The starting design was a helical minibinder of 67 residues that lay with its first two helices against a CheY-like receiver domain-containing protein from Microvirga. All structures and binding outcomes described here were computed, not measured.

Target sequence: MLASATVLVVDNDPITRELLEGILRTGGCQVLAAPTGNVGLLSLCQQRAQIDWLVTKISLPGLVDGWLLADEFHRHRPDRPVILLSEAIAEAECPSIDALVIPAIAPMRVLEALTSLGSDETSRLVNSPEIARAA

Starting binder sequence: SKEREREAKRLIALLDKLIKRARKKGTPEARKEVIEFFEYILNSPDFKKNEEYREEAKEKYEDFLSQ

A model of the two together, with the target as the first chain:
């Protein structure tokens, strides 16, 4: 999957943002990093065709939170889940949005999730062959 | 103008949403975020040739600034 995929990372904590950036780049992704929800929103508006995945904190300071970013991402990529970074269990309860919720303290799970999502597309070709014709 | 018109309507809806949130917060930082977003959409290709939508966005923005 991950070769050449562009991931927008929105996280106002500079330490975790840089860690996520490094992890994802090591995994083969191109990364656009945004230190605020406002910058993230502008990136989604300006580069909508280039952004393949969104990884965002749910709670962000300012006017733009992760829910707003998820809605805007889905206007460009309606079939792709958003990875939401949760700092609290209550934030994890939103069944109306196509999203994977990952604790913000577990950034390696973000790479695992993106790898799994890319492998699922590839695995559909391998794990469910139309064996009925061969057999 | 087909896709650009659709995007202009979307950007105006976003402006409305940000204005509503900024009014609720009432902080200088929130006001600055609205100003930054408005400046972005005025310079957007989606608005350069859509004078109807540019006027609509300006009216919402001016109303916000007058609060």
């Amino acid at each position: 999957m991950l070769a050449s995929a562009t991931v927008l990372v929105v996280d106002n904590d500079p330490i975790t943002r840089e860690l996520l950036e490094g992890i994802l780049r090591t995994g083969g992704c191109q990364v656009l990093a945004a230190p605020t929800g406002n910058v993230g929103l502008l990136s989604l508006c300006q580069q909508r065709a280039q952004i393949d995945w969104l990884v965002t904190k749910i709670s962000l300071p300012g006017l733009v939170d992760g829910w707003l970013l998820a809605d805007e991402f889905h206007r460009h990529r309606p079939d792709r889940p958003v990875i939401l970074l949760s700092e609290a269990i209550a934030e994890a309860e939103c069944p109306s949005i196509d999203a994977l919720v990952i604790p913000a303290i577990a950034p390696m799970r973000v790479l695992e999730a993106l790898t799994s999502l890319g492998s699922d597309e590839t695995s559909r070709l391998v794990n469910s062959p139309e064996i009925a014709r061969a057999a | 103008s087909k896709e650009r018109e659709r995007e202009a309507k979307r950007l105006i809806a976003l402006l409305d949403k940000l204005i509503k949130r900024a009014r609720k917060k009432g902080t200088p930082e929130a006001r600055k975020e609205v100003i930054e977003f408005f400046e972005y959409i005025l310079n957007s290709p989606d608005f350069k040739k859509n004078e109807e939508y540019r006027e609509e966005a300006k009216e919402k923005y001016e109303d916000f600034l007058s609060q």

On binder helix 1, Glu7 and Arg10 formed salt bridges with target Arg48 and Glu72, respectively. Further along, binder Leu18, Arg21 and Ala22, together with Ala30 and Glu33 of helix 2, gathered around Leu63 in a target loop. Binder Phe37 and Tyr40 covered a largely nonpolar stretch of target helix made up of Leu41, Leu42, Cys45 and Gln46. Each variant was compared with its parent, the best design at that point.

The first variant modeled was glutamate 59 to arginine, and it appeared to leave binding essentially unaffected. This position lay on binder helix 3, where neither side chain made a lasting contact with the target, which probably explained why a charge reversal mattered so little. The starting design remained the parent.

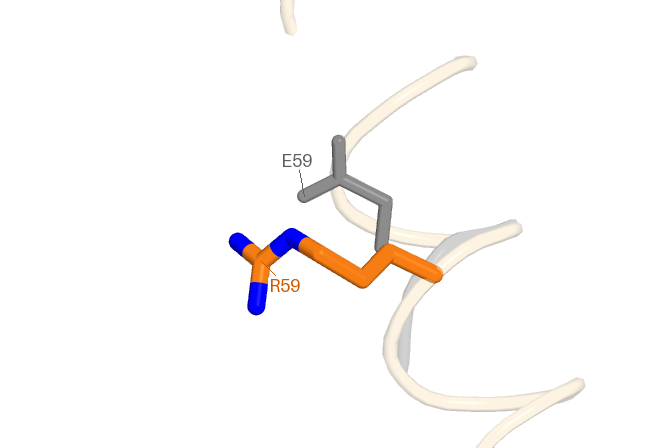
Glutamate 59 to arginine, with the old side chain in gray and the new one in orange; target residues, blue in the close-ups, were too distant to be drawn here. In every panel, a dashed line is a polar contact in that particular model; the text follows the consensus of the predictions, so the two can differ.

Introduced into the parent, glutamate 33 to aspartate produced a loss in predicted binding. On binder helix 2, the glutamate had rested against target Gly62 and Leu63 and hydrogen-bonded to the Leu63 backbone. Aspartate kept both interactions with Leu63 but touched target Asn38 in place of Gly62, and binder Glu7 stopped packing against target Arg48. The shorter side chain may have fitted the loop less well, and it was not kept.

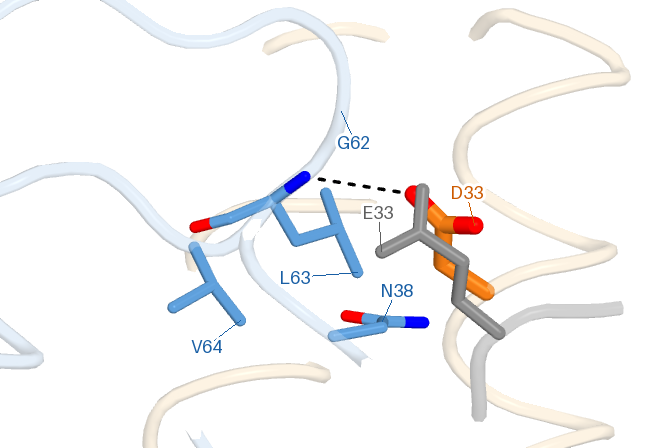
Glutamate 33 to aspartate, with target Asn38, Gly62, Leu63 and Val64.

Carrying arginine 10 to glutamate, the binder was predicted to bind better than its parent. The helix 1 arginine had paired with target Glu72, but it also lay against the positively charged target Arg75. Glutamate formed a salt bridge with Arg75 instead. Turning a repulsion into an attraction apparently outweighed the loss of both the Glu72 pairing and a contact between binder Lys17 and target Leu68. This variant became the parent.

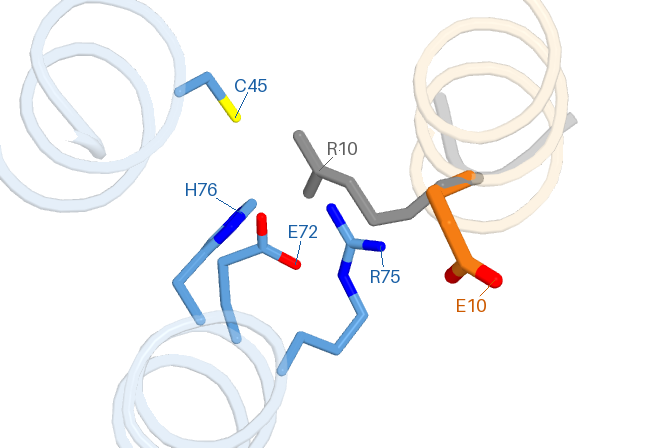
Arginine 10 to glutamate, with target Cys45, Glu72, Arg75 and His76.

In silico, the affinity of a variant combining leucine 11 to glutamine, alanine 30 to glycine and glutamate 36 to asparagine improved over the parent. On helix 1, Leu11 had packed against target Cys45, whereas glutamine only grazed target Cys45 and Arg48. On helix 2, glycine retained little of the alanine's contact with target Leu63, and asparagine preserved the hydrogen bond to target Asn38, which binder Glu33 now also touched. These contacts did not readily explain the gain, and no single mutation could be credited. All three were carried forward.

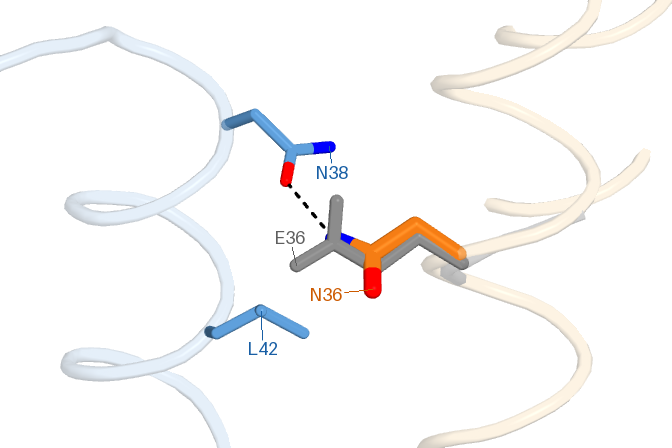
Glutamate 36 to asparagine, with target Asn38 and Leu42.

For leucine 14 to alanine, the predicted effect on binding was strongly unfavorable. In the parent, this helix 1 leucine lay against target Leu41, while alanine made no stable contact with the target. Binder Glu7 and Glu10 also lost their interactions with target Arg75, and binder Lys17 gained a salt bridge to target Glu72 at the price of approaching Arg75. Removing the nonpolar bulk may have shifted how the helix sat. Leucine was retained.

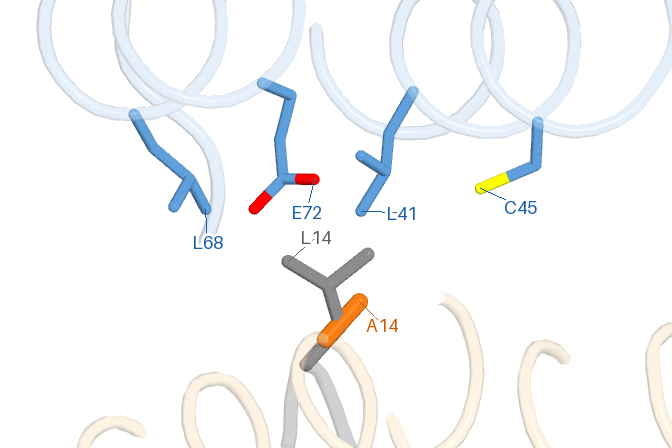
Leucine 14 to alanine, with target Leu41, Cys45, Leu68 and Glu72.

The arginine 21 to lysine mutation was roughly neutral with respect to predicted affinity. From helix 1, arginine had packed against target Leu63 and Leu68, hydrogen-bonded to the Leu63 backbone and formed a salt bridge with target Asp65. Lysine kept only the packing, which suggested that a long, positively charged side chain could serve here without those specific polar bonds. The parent kept its arginine.

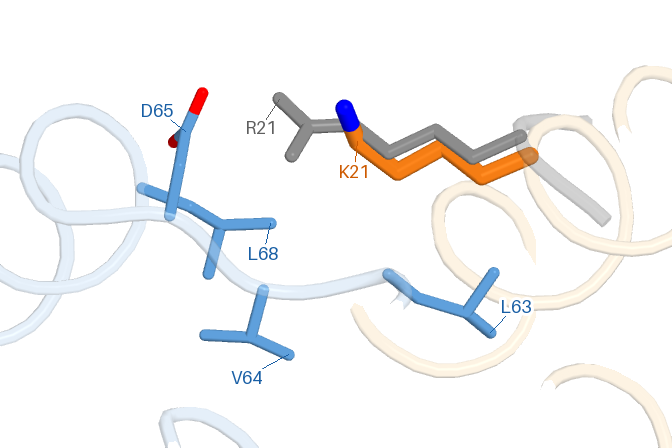
Arginine 21 to lysine, with target Leu63, Val64, Asp65 and Leu68.

When tyrosine 40 to phenylalanine was modeled, it appeared to leave binding about the same. Either ring on binder helix 2 covered target Leu42, Cys45 and Gln46, so the hydroxyl group seemed to add little to the aromatic packing. The mutation was not adopted.

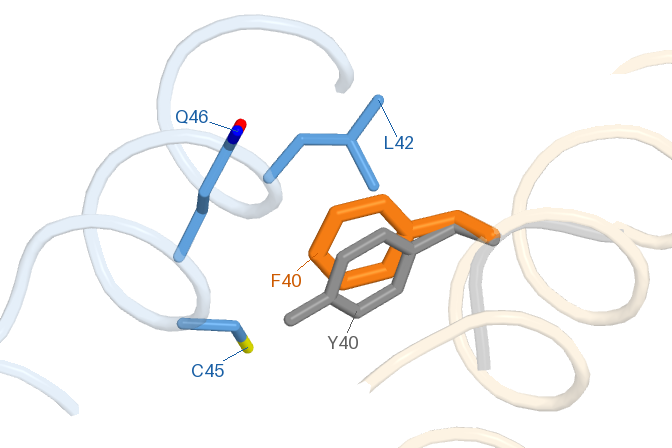
Tyrosine 40 to phenylalanine, with target Leu42, Cys45 and Gln46.

Placed in the parent, glutamate 7 to leucine produced a large loss in computed binding. This helix 1 glutamate had leaned on target Arg48 and, in the current parent, formed a salt bridge with target Arg75 despite the nearby negative charge of target Glu72. Leucine kept only the Arg48 contact, while binder Leu14 gained one with Glu72. The lost charge pair was the likely cause, and glutamate stayed.

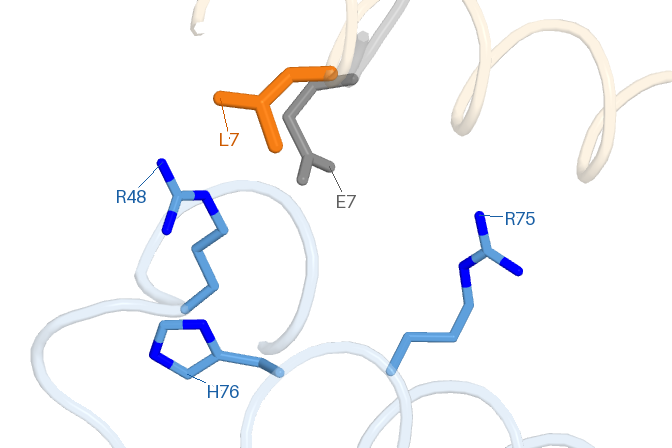
Glutamate 7 to leucine, with target Arg48, Arg75 and His76.

With glutamate 3 to arginine, the binder was essentially unchanged in predicted binding relative to the parent. Near the start of helix 1, the glutamate had formed a salt bridge with target Arg48, whereas arginine made no persistent contact. That bridge seemed dispensable, perhaps because charge pairs at exposed helix ends are weakened by water. The parent was retained.

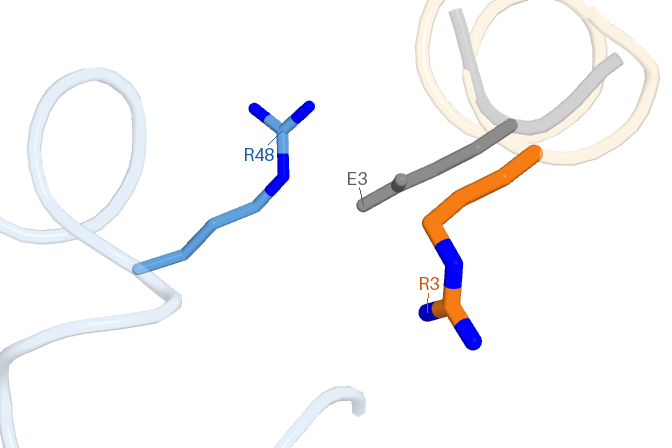
Glutamate 3 to arginine, with target Arg48.

The computed affinity of the arginine 21 to isoleucine variant declined sharply relative to the parent. Isoleucine still touched target Leu63 but lost the hydrogen bond to its backbone, the salt bridge to target Asp65 and the packing against target Leu68. Because lysine had given up the same polar bonds without evident cost, the likelier causes were the shorter reach, the missing positive charge or the branched shape of isoleucine. The variant was set aside.

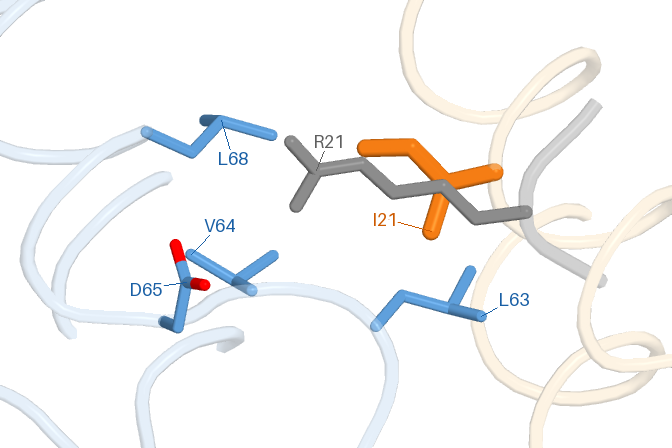
Arginine 21 to isoleucine, with target Leu63, Val64, Asp65 and Leu68.

For lysine 32 to glutamate, the predicted effect on binding was favorable. Neither residue at this helix 2 position held a contact with the target, so direct interactions did not explain the result. A longer-range electrostatic effect or a change within the binder was possible. This variant became the parent.

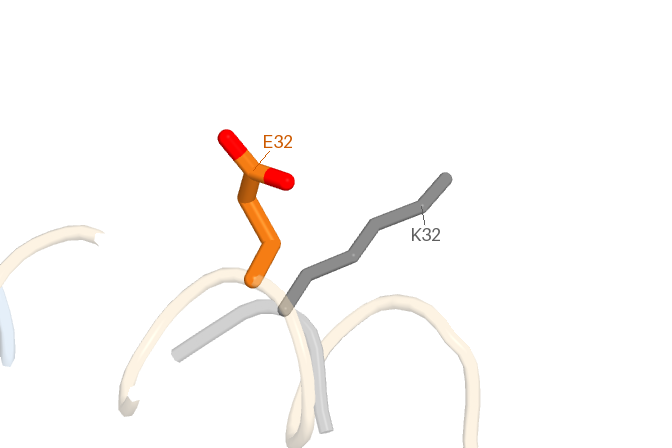
Lysine 32 to glutamate, with no target residue near enough to be drawn.

The aspartate 46 to glutamate mutation greatly reduced predicted affinity. From a binder loop, both residues formed a salt bridge with target Arg48. Some accompanying changes even looked helpful, as binder Glu10 gained a salt bridge with target Arg75 and binder Arg4 no longer lay near Arg48. However, binder Phe37 lost contact with target Cys45. The extra methylene may have disturbed the neighboring packing, although the contacts hardly accounted for so large a loss. Aspartate was kept.

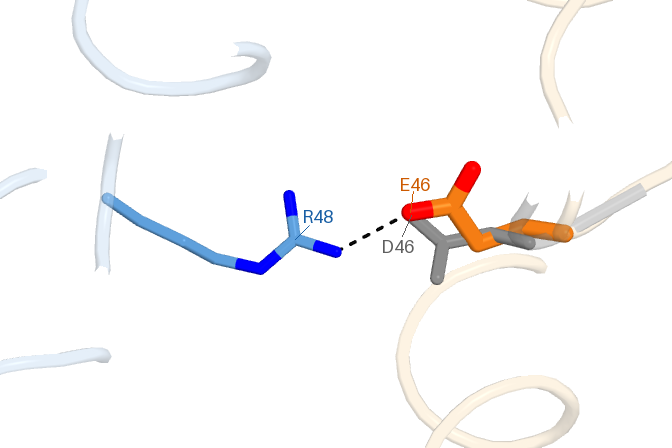
Aspartate 46 to glutamate, with target Arg48.

The next variant modeled was glutamate 10 to arginine, a return to the starting residue, and it appeared to impair binding. Both side chains rested against target Arg75, but arginine again brought a like charge to it. Binder Lys17 also came near Arg75, and binder Glu7 switched its salt bridge from Arg75 to target Arg48. Together with the earlier, opposite mutation, this pointed to a preference for negative over positive charge here, and Glu10 stayed.

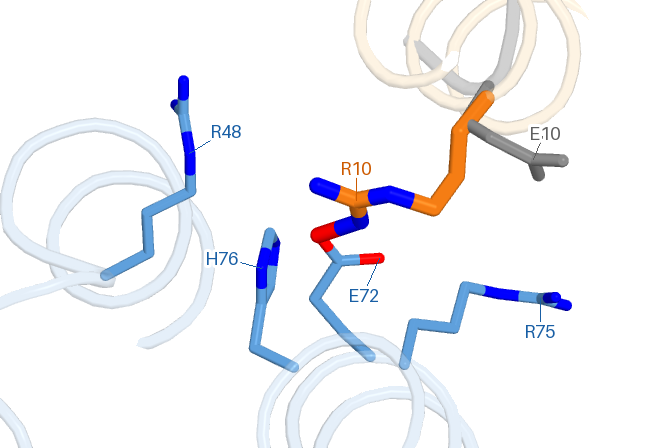
Glutamate 10 to arginine, with target Arg48, Glu72, Arg75 and His76.

Introduced into the parent, glutamine 11 to phenylalanine produced a large loss in predicted binding. The ring packed against target Cys45, which glutamine had only brushed, but binder Glu7 lost its salt bridge with target Arg75 and binder Lys17 drew close to that arginine. Added bulk on helix 1 may thus have disrupted the adjacent charge pairing. The mutation was dropped.

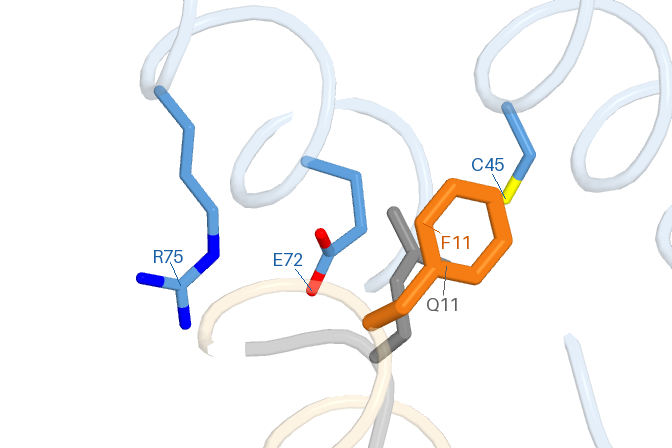
Glutamine 11 to phenylalanine, with target Cys45, Glu72 and Arg75.

Carrying aspartate 46 to tyrosine, the binder was severely impaired in modeled binding relative to the parent. The loop residue exchanged its salt bridge with target Arg48 for a hydrogen bond and packing. Binder Glu7 gained a salt bridge to Arg48 and binder Tyr40 a hydrogen bond to the backbone of target Cys45, but binder Phe37 again lost its Cys45 contact. Since glutamate had also fared poorly, the position seemed to depend on the small size of aspartate and not on charge alone. The parent was unchanged.

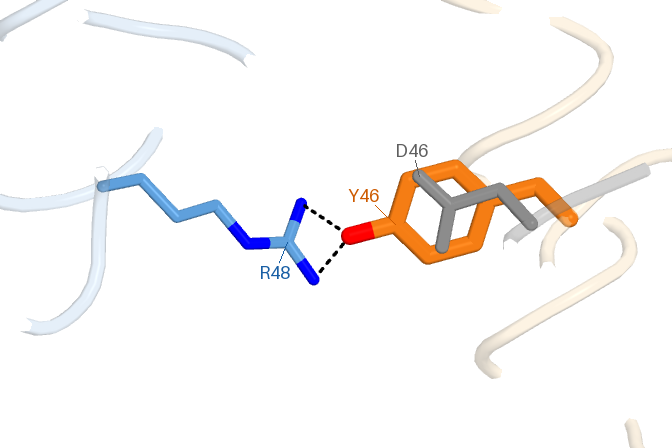
Aspartate 46 to tyrosine, with target Arg48.

In silico, the affinity of a variant combining lysine 17 to leucine, leucine 18 to tyrosine and aspartate 46 to leucine fell far below that of the parent. On helix 1, Lys17 had touched target Leu68 and Leu18 had packed against target Leu41 and Leu63, while Asp46 in the binder loop had paired with target Arg48. The variant could not be placed reliably on the target, so its contacts were unknown and the loss could not be assigned to any one mutation. None was kept.

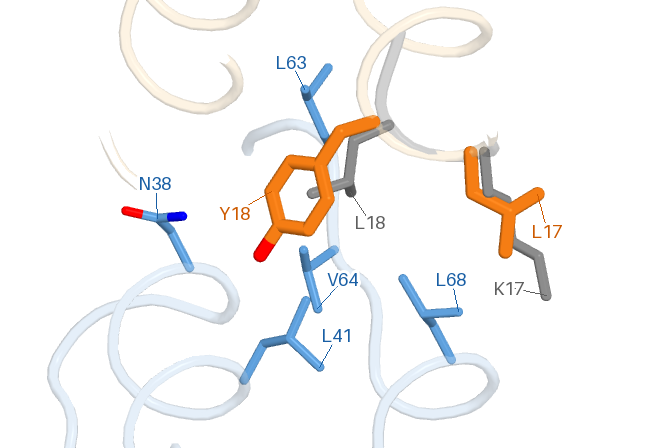
Leucine 18 to tyrosine and lysine 17 to leucine, superimposed on the parent's pose, with target Asn38, Leu41, Leu63, Val64 and Leu68.

The best design overall carried arginine 10 to glutamate, leucine 11 to glutamine, alanine 30 to glycine, lysine 32 to glutamate and glutamate 36 to asparagine. It was predicted to bind far better than the starting design, and its interface was modeled with confidence.

Final binder sequence: SKEREREAKEQIALLDKLIKRARKKGTPEGREEVINFFEYILNSPDFKKNEEYREEAKEKYEDFLSQ

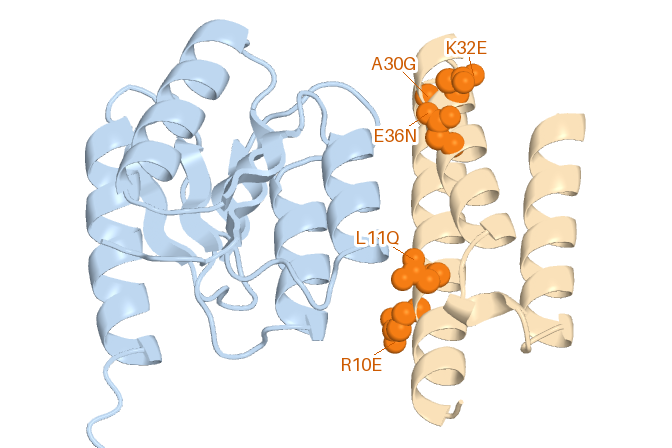
The whole final complex, with the target in pale blue, the binder in pale orange and the side chains that differ from the start as orange spheres.

Taken together, the predictions favored a binder that met the target's arginines with acidic side chains: glutamates at positions 7 and 10 beside target Arg75, and specifically aspartate at position 46 beside target Arg48. They also favored leucine over alanine at binder position 14, a long basic residue at 21 spanning target Leu63 and Leu68, and glutamate over aspartate at 33 against the target loop. Either tyrosine or phenylalanine served at binder position 40. Binder Leu18 and Phe37 covered the nonpolar surface around target Leu41, although neither was varied alone. Binder Gln11, Gly30 and Asn36 were favored only as a group, and Glu32 without a direct contact to explain it. The changes to avoid in the binder, as far as these predictions went, were arginine at 10, leucine in place of the acid at 7, a bulky ring at 11, a much shorter side chain at 14 or 21, and a larger one at 46, even when it added contacts.